# Editing a minibinder against a probable phosphoglycerate mutase

The target, a probable phosphoglycerate mutase from Alphaproteobacteria: MILPHIPFVLIRHGQTDANRDNLIAGRTEAQLTEEGRRAAAAMANNSYGQPVMVFTSPQQRARETALLAFPDQTAVVVKDLRERDWGVHEGRPVSELPPRFSTPEGGEAWETLLQRMGSAICECMDLAGSRLPVIVAHSGTVRAARALTGQDATGPSAPNTTPLLYTPASGTWREQPLLAEGMMK

The starting 65-residue minibinder: MRKRRSSATIDKDIDRTTFTGIALDLDTGKVWNLEDPNISVAIDLDDRTFYLLDRATGDTLEVTV

The two are predicted to dock like this:
């Protein structure tokens, strides 16, 4: 899968009770914490420097983050932005996560995640037209985007409620966090 | 999911994101006005479902039309 050379923004949802308690939540719903809600609401002050169109994962934690962060926009649900299904590991401690690129029992292969996330990002790009697509989703979405843009998909999870701008550059991509001012280049 | 009565208009051209209407939550009696600036909206076009948040109260509502 090769992404079109169109800029986009990814936002991992606000902190949830599962994040706070270090529990695996893929397909399993989790609730935003008060801190998660405050951080999401603070994003309403961000400027993206151009017209945006907002998309969200179908899961409650992403939807609520989008609703708080973009009060003046109608967010559009894109079902394939849902987090990776971790199968039998759902609800278990994060320390018990299997290797990222293996297939968890009863769960979703890495390659399946890449394919559906890539297709979902493309769908967001198509629907956004000339607007900047802003996608509220999950740590698995950020990892997939890193892999699809030729960047390192390993390492620590992306921080919650931190917009990450992806811009095409000379045969590659650049990922950069947006500053507190919400600057877009 | 309990049925909700709604007059909200779903616009399939999402470039026109202004929505008007009201929804009544039959369980609580709360009237939701989609033109209220405190009401945030997400939409699932395939399921024809609105997800609403009242940012002043933290209340949420899911409406299928």
């Amino acid at each position: 899968m090769i992404l079109p050379h169109i800029p986009f923004v990814l936002i991992r949802h606000g902190q949830t009770d599962a994040n706070r308690d270090n529990l695996i939540a893929g397909r399993t719903e989790a609730q935003l914490t008060e801190e998660g809600r405050r951080a999401a609401a603070a994003m309403a002050n961000n400027s993206y420097g151009q017209p945006v169109m907002v998309f969200t994962s179908p899961q409650q934690r992403a939807r609520e983050t989008a609703l708080l962060a973009f009060p003046d926009q109608t967010a559009v649900v894109v079902k394939d932005l849902r987090e990776r299904d971790w199968g039998v590991h759902e609800g278990r401690p994060v320390s018990e996560l299997p290797p990222r690129f293996s297939t968890p029992e009863g769960g979703e292969a890495w390659e399946t995640l890449l394919q559906r996330m890539g297709s979902a990002i493309c769908e967001c790009m198509d629907l956004a037209g000339s607007r900047l697509p802003v996608i509220v989703a999950h740590s698995g979405t950020v990892r997939a985007a890193r892999a699809l843009t030729g960047q390192d998909a390993t390492g620590p999870s992306a921080p919650n409620t931190t917009p990450l701008l992806y811009t095409p550059a000379s045969g590659t991509w650049r990922e950069q966090p947006l500053l507190a001012e919400g600057m877009m280049k | 999911m309990r049925k909700r009565r709604s007059s909200a208009t779903i616009d399939k051209d999402i470039d026109r994101t202004t929505f008007t209407g009201i929804a009544l939550d039959l369980d609580t009696g709360k009237v939701w006005n989609l033109e209220d600036p405190n009401i945030s909206v997400a939409i699932d076009l395939d399921d024809r479902t609105f997800y609403l948040l009242d940012r002043a109260t933290g209340d949420t509502l899911e409406v299928t039309v």

The site centred on an exposed target strand, A75 to V77, which paired backbone to backbone with binder V41 and I43. Around it lay the target's loop residues T74 and R131, strand residue M53, and a helix carrying R63, L67 and L68. All structures and binding effects here were computed, not measured.

Each mutant was compared with the working design, meaning the best one up to that point.

## L52W+L53Y+T60P

Binder strand residue L53 rested on target L67 and L68, while L52 and T60 grazed target L67 and E64, respectively. When introduced into this binder, the changes were predicted to impair binding severely, leaving no reliable placement. Larger rings may have crowded the target helix, or proline, which lacks a backbone NH, may have disrupted its strand.

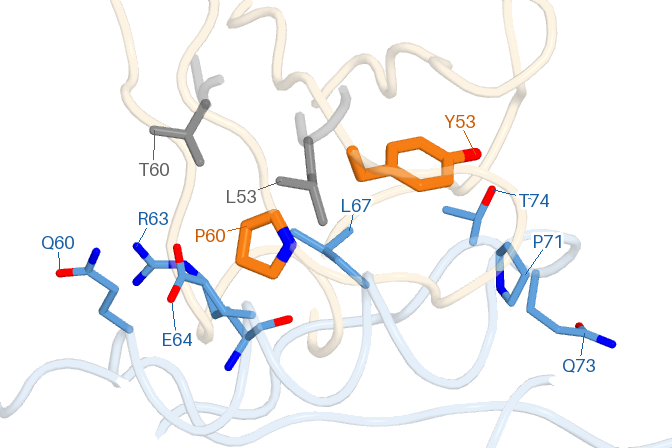
L53Y and T60P overlaid on the earlier pose near target E64 and L67, with old side chains gray, new ones orange and target residues blue. These views use one predicted model apiece and draw its polar contacts as dashes; the text counts only contacts that most of the models share.

## D15M+T60I

Binder loop residue D15 formed a salt bridge with target R131, and T60 brushed target E64. This pair tended to worsen predicted binding greatly, and the binding mode became uncertain. Replacing polar groups with hydrophobic ones beside charged target residues may have been costly.

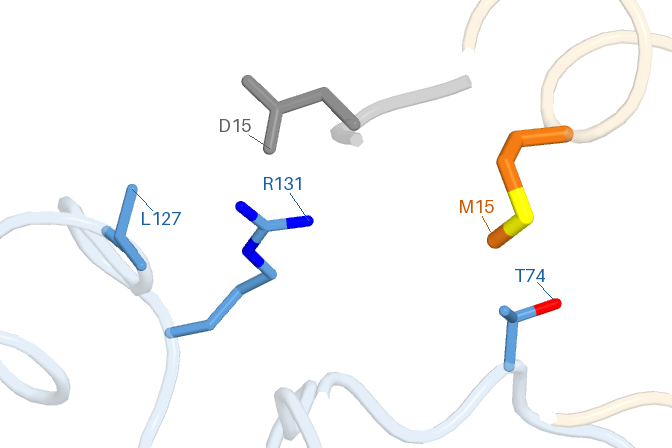
D15M overlaid on the earlier pose near target L127 and R131.

## I14P+T17G+I43V

Binder loop residue I14 touched target M53 and V76, strand residue T17 had no lasting contact, and I43 lay against target T74 and V76. The predicted effect was that binding got stronger, and this became the working design.

V43 kept the strand pairing and the T74 contact, and G17 just reached target T74. P14 made no persistent contact, and binder D15 lost its salt bridge. These contacts did not explain the gain, though proline and glycine may have favored a useful loop shape.

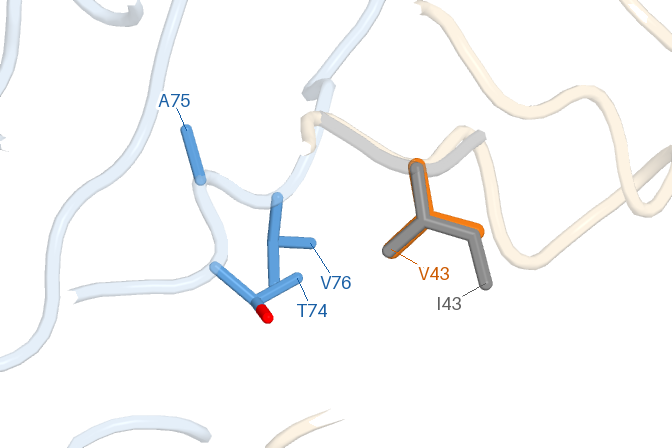
I43V beside target T74, A75 and V76.

## T18D+V43F

Binder strand residue T18 skimmed target T74, while V43 touched it and paired with target A75 and V77. Once introduced, these changes sharply impaired predicted binding and left no dependable pose. Phenylalanine may have been too bulky for the strand junction, or aspartate, a poor strand former, may have unsettled the binder.

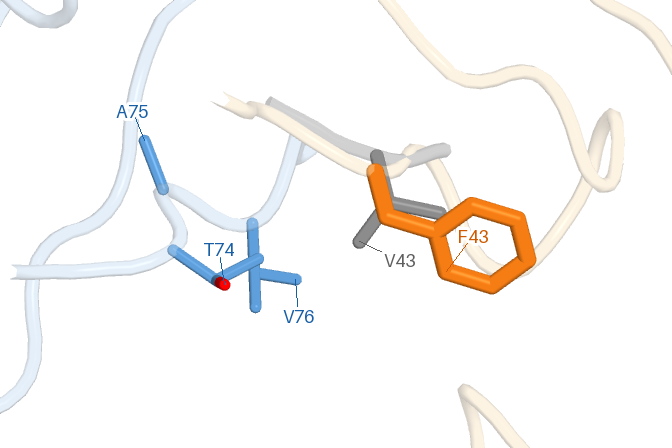
V43F overlaid on the earlier pose beside target T74, A75 and V76.

## R2K+K12F+P37A

Binder R2 and P37, in loops, and K12, in a strand, had no lasting target contacts. This combination tended to leave predicted binding alone and was not kept. The replacements did not engage the target either, which probably explained the similar result.

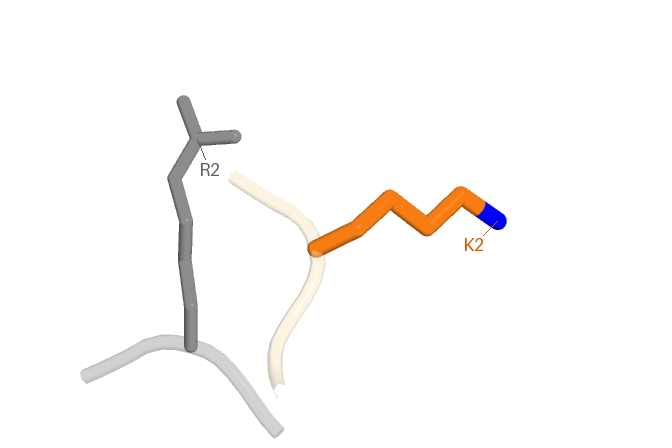
R2K with the old binder overlaid on the new pose and no target residue close enough to draw.

## D44L+D47I+R55G

In the starting model, binder D44 ended the pairing strand against target V77, and both it and loop residue D47 formed salt bridges with target K79. Binder R55 leaned on target P71. The predicted effect was much weaker binding, and the model found no convincing arrangement. Removing the acids near K79 could have contributed, as could loosening the loop at 55.

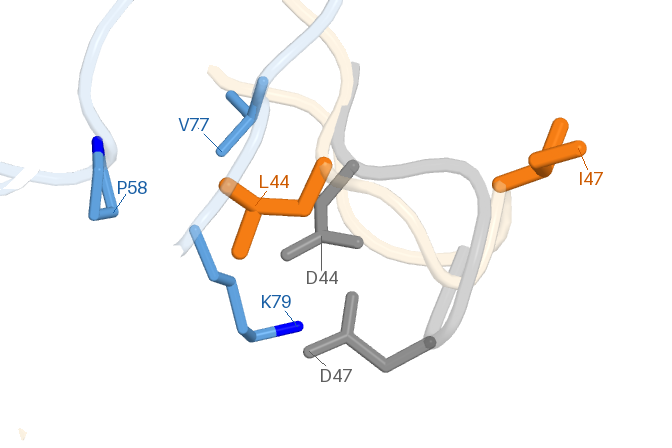
D44L and D47I overlaid on the earlier pose near target V77 and K79.

## A42G+D47G

Binder A42, in the pairing strand, nestled against target L67 and A75, while D47 paired with target K79. Introducing both glycines was predicted to impair binding badly, with no trustworthy pose. Losing the methyl group and charge, while making the backbone more flexible, may have undermined this edge.

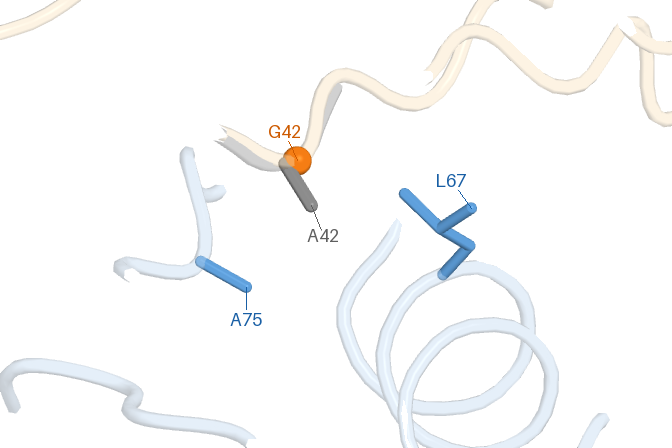
A42G overlaid on the earlier pose beside target L67 and A75.

## T18D+A42M+D47K

Binder T18 lightly touched target T74, A42 sat against target L67 and A75, and D47 faced target K79. This trio tended to worsen modelled binding greatly, leaving the pose unresolved. Methionine may have overfilled an alanine-sized space, and lysine could have repelled K79. T18D had also appeared in an earlier setback, so the cause remained ambiguous.

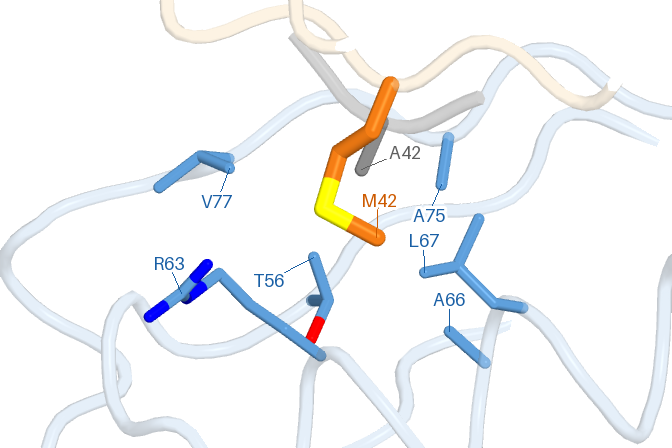
A42M among target R63, L67, A75 and V77.

## K12F+F19S

On the binder's first two strands, K12 had no persistent contact and F19 lay on target T74. The computed effect was that binding got much stronger, and this became the working design.

F12 now covered target T74 and V76, while S19 hydrogen-bonded to T74 through both backbone and side chain. Binder G17 paired with the T74 backbone, and the backbones of binder P14 and D15 hydrogen-bonded to target R131. The binder gave up the D47 salt bridge, A42's contact with target L67 and Y51's with target V77.

Since K12F had made no contact alongside R2K+P37A, the smaller serine may have made room for its ring and let this region settle closer. F19S was never tested alone.

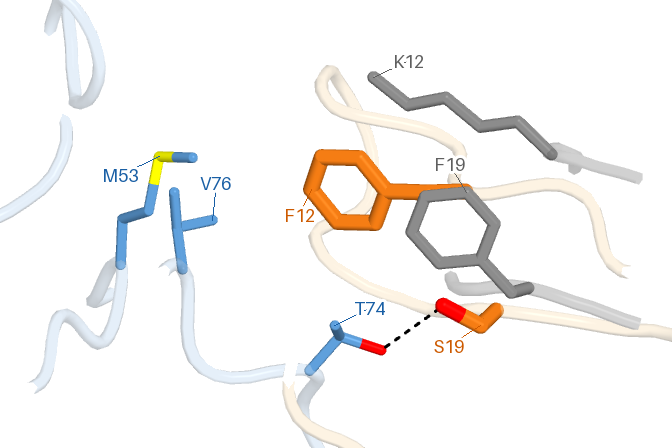
K12F and F19S near target M53, T74 and V76.

## S40D+Y51T+L53I

Three binder strand residues faced the target helix: S40 hydrogen-bonded to the L67 backbone, Y51 lay on R63, and L53 touched L67 and L68. When introduced, the changes were predicted to impair binding severely, and no clear pose emerged. Aspartate normally cannot donate serine's hydrogen bond, and the other replacements may have fitted the helix poorly.

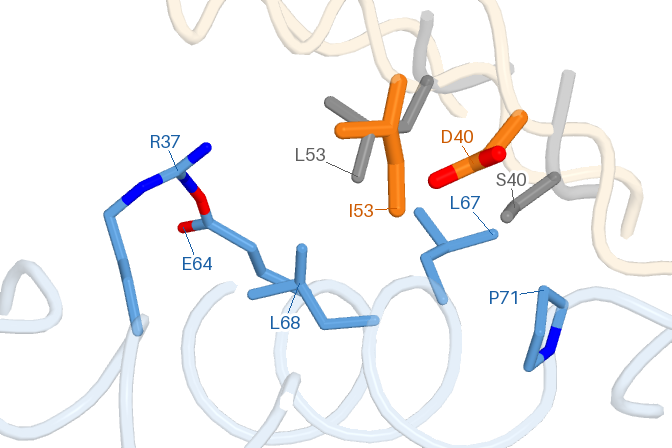
L53I and S40D overlaid on the earlier pose near target E64, L67 and L68.

## P14A+G17Y

Binder P14 and G17 made backbone hydrogen bonds with target R131 and T74, respectively. This pair tended to worsen predicted binding.

Y17 kept the T74 pairing, touched target M53 and R131, and hydrogen-bonded to the target L127 backbone. However, A14 had no lasting contact and binder F12 lost target V76. The loop may have shifted to accommodate tyrosine at the expense of existing contacts.

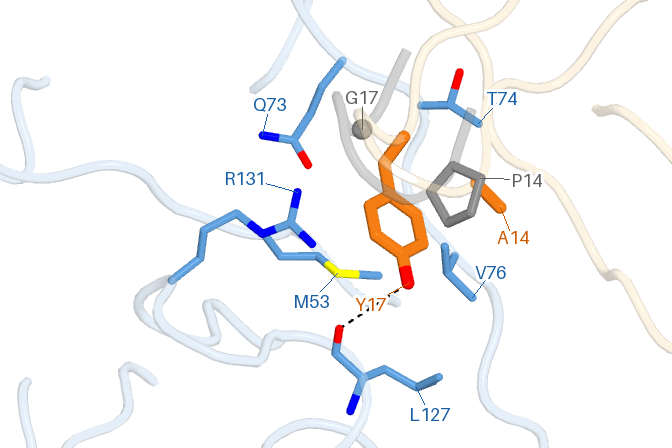
G17Y and P14A near target M53, T74, V76, L127 and R131.

## P14Y+Y51D

Binder P14 hydrogen-bonded through its backbone to target R131, and Y51 rested on target R63. The predicted effect was weaker binding.

Yet Y14 kept that bond, added others to R131 and the target L127 backbone, and touched target M53 and L127. D51 gained a salt bridge with R63. The contacts did not explain the decline, though losing the ring at 51 may have outweighed them.

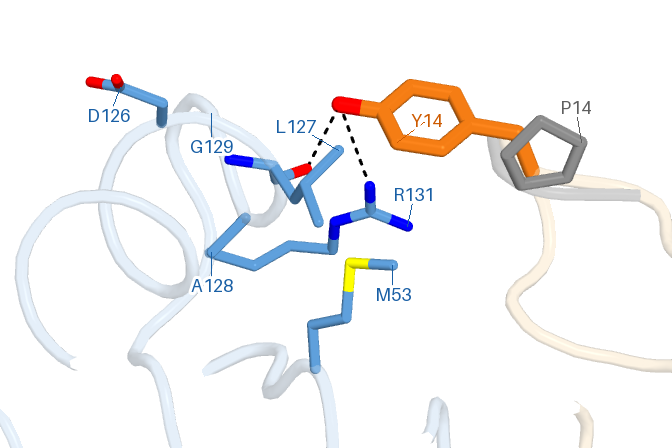
P14Y near target M53, L127 and R131.

## P14Y+D44W+G58Y

Binder P14 held target R131 by a backbone bond, D44 touched target V77, and strand residue G58 had no stable contact. Introducing these aromatics was predicted to impair binding drastically, with no credible placement. Y14 had allowed a defined pose before, so crowding at 44 or strain from replacing G58 seemed likelier causes.

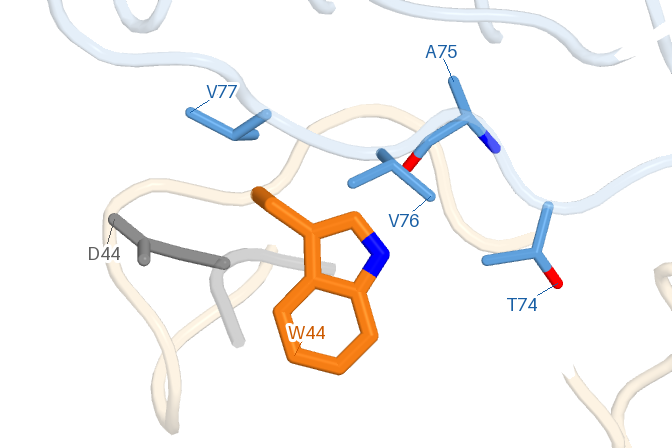
D44W overlaid on the earlier pose beside target T74 to V77.

## P14I+V43I

Binder P14 bonded to target R131, while V43 now touched target T74 and V76 and paired with the target strand. Restoring both isoleucines tended to leave predicted binding alone, and the working design stayed.

I14 kept the backbone bond and touched target M53, while I43 matched valine's contacts. Neither proline nor valine appeared essential in this background.

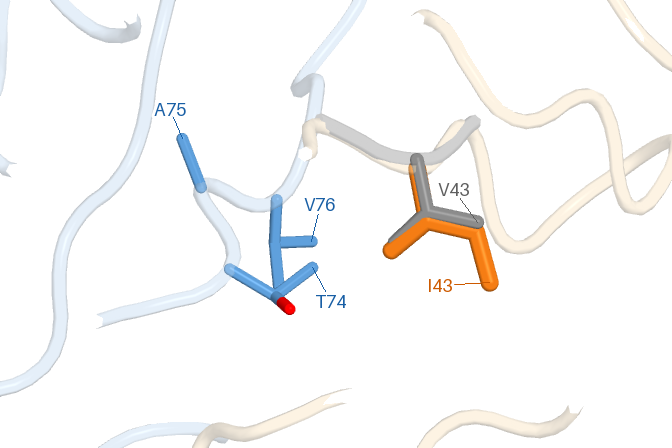
V43I beside target T74, A75 and V76.

## S19A+V43I

Binder S19 engaged target T74 through backbone and hydroxyl, and V43 lay against target T74 and V76. The expected effect was that binding got weaker.

A19 kept only the backbone bond, I43 preserved valine's contacts, and binder Y51 regained target V77. Because V43I had been tolerated alongside P14I, the missing hydroxyl was the more plausible cause.

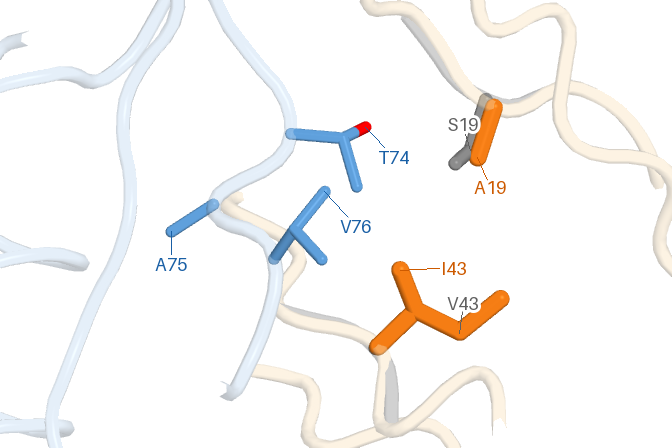
V43I and S19A beside target T74, A75 and V76.

## The final design

The best design carried K12F+I14P+T17G+F19S+I43V: MRKRRSSATIDFDPDRGTSTGIALDLDTGKVWNLEDPNISVAVDLDDRTFYLLDRATGDTLEVTV

Its predicted binding was much better than the start's, with a confidently modelled interface.

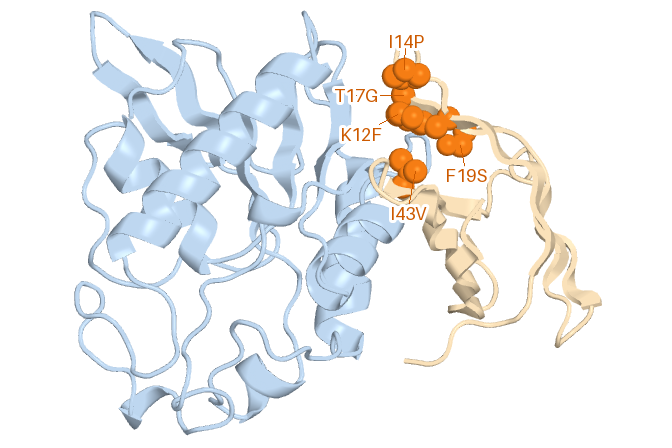
The final complex, with the target pale blue, the binder pale orange and the changed side chains as orange spheres.

## What this target wants from a binder

The predictions favored backbone pairing of binder 41 and 43 with target A75 and V77, with alanine at 42 and valine or isoleucine at 43. Around target T74 and V76, they favored binder F12 together with a small hydrogen-bonding serine at 19. Glycine suited binder 17, and proline or isoleucine suited 14, where the backbone met target R131. Against the target helix, the best design retained S40's hydroxyl, Y51's ring and L53's hydrophobic side chain.

The predictions argued against bulky residues or glycine in the pairing strand, aspartate at binder 18, and remodelling the helix-facing residues, although all those warnings came from combined changes. Extra contacts or a new salt bridge did not guarantee better predicted binding.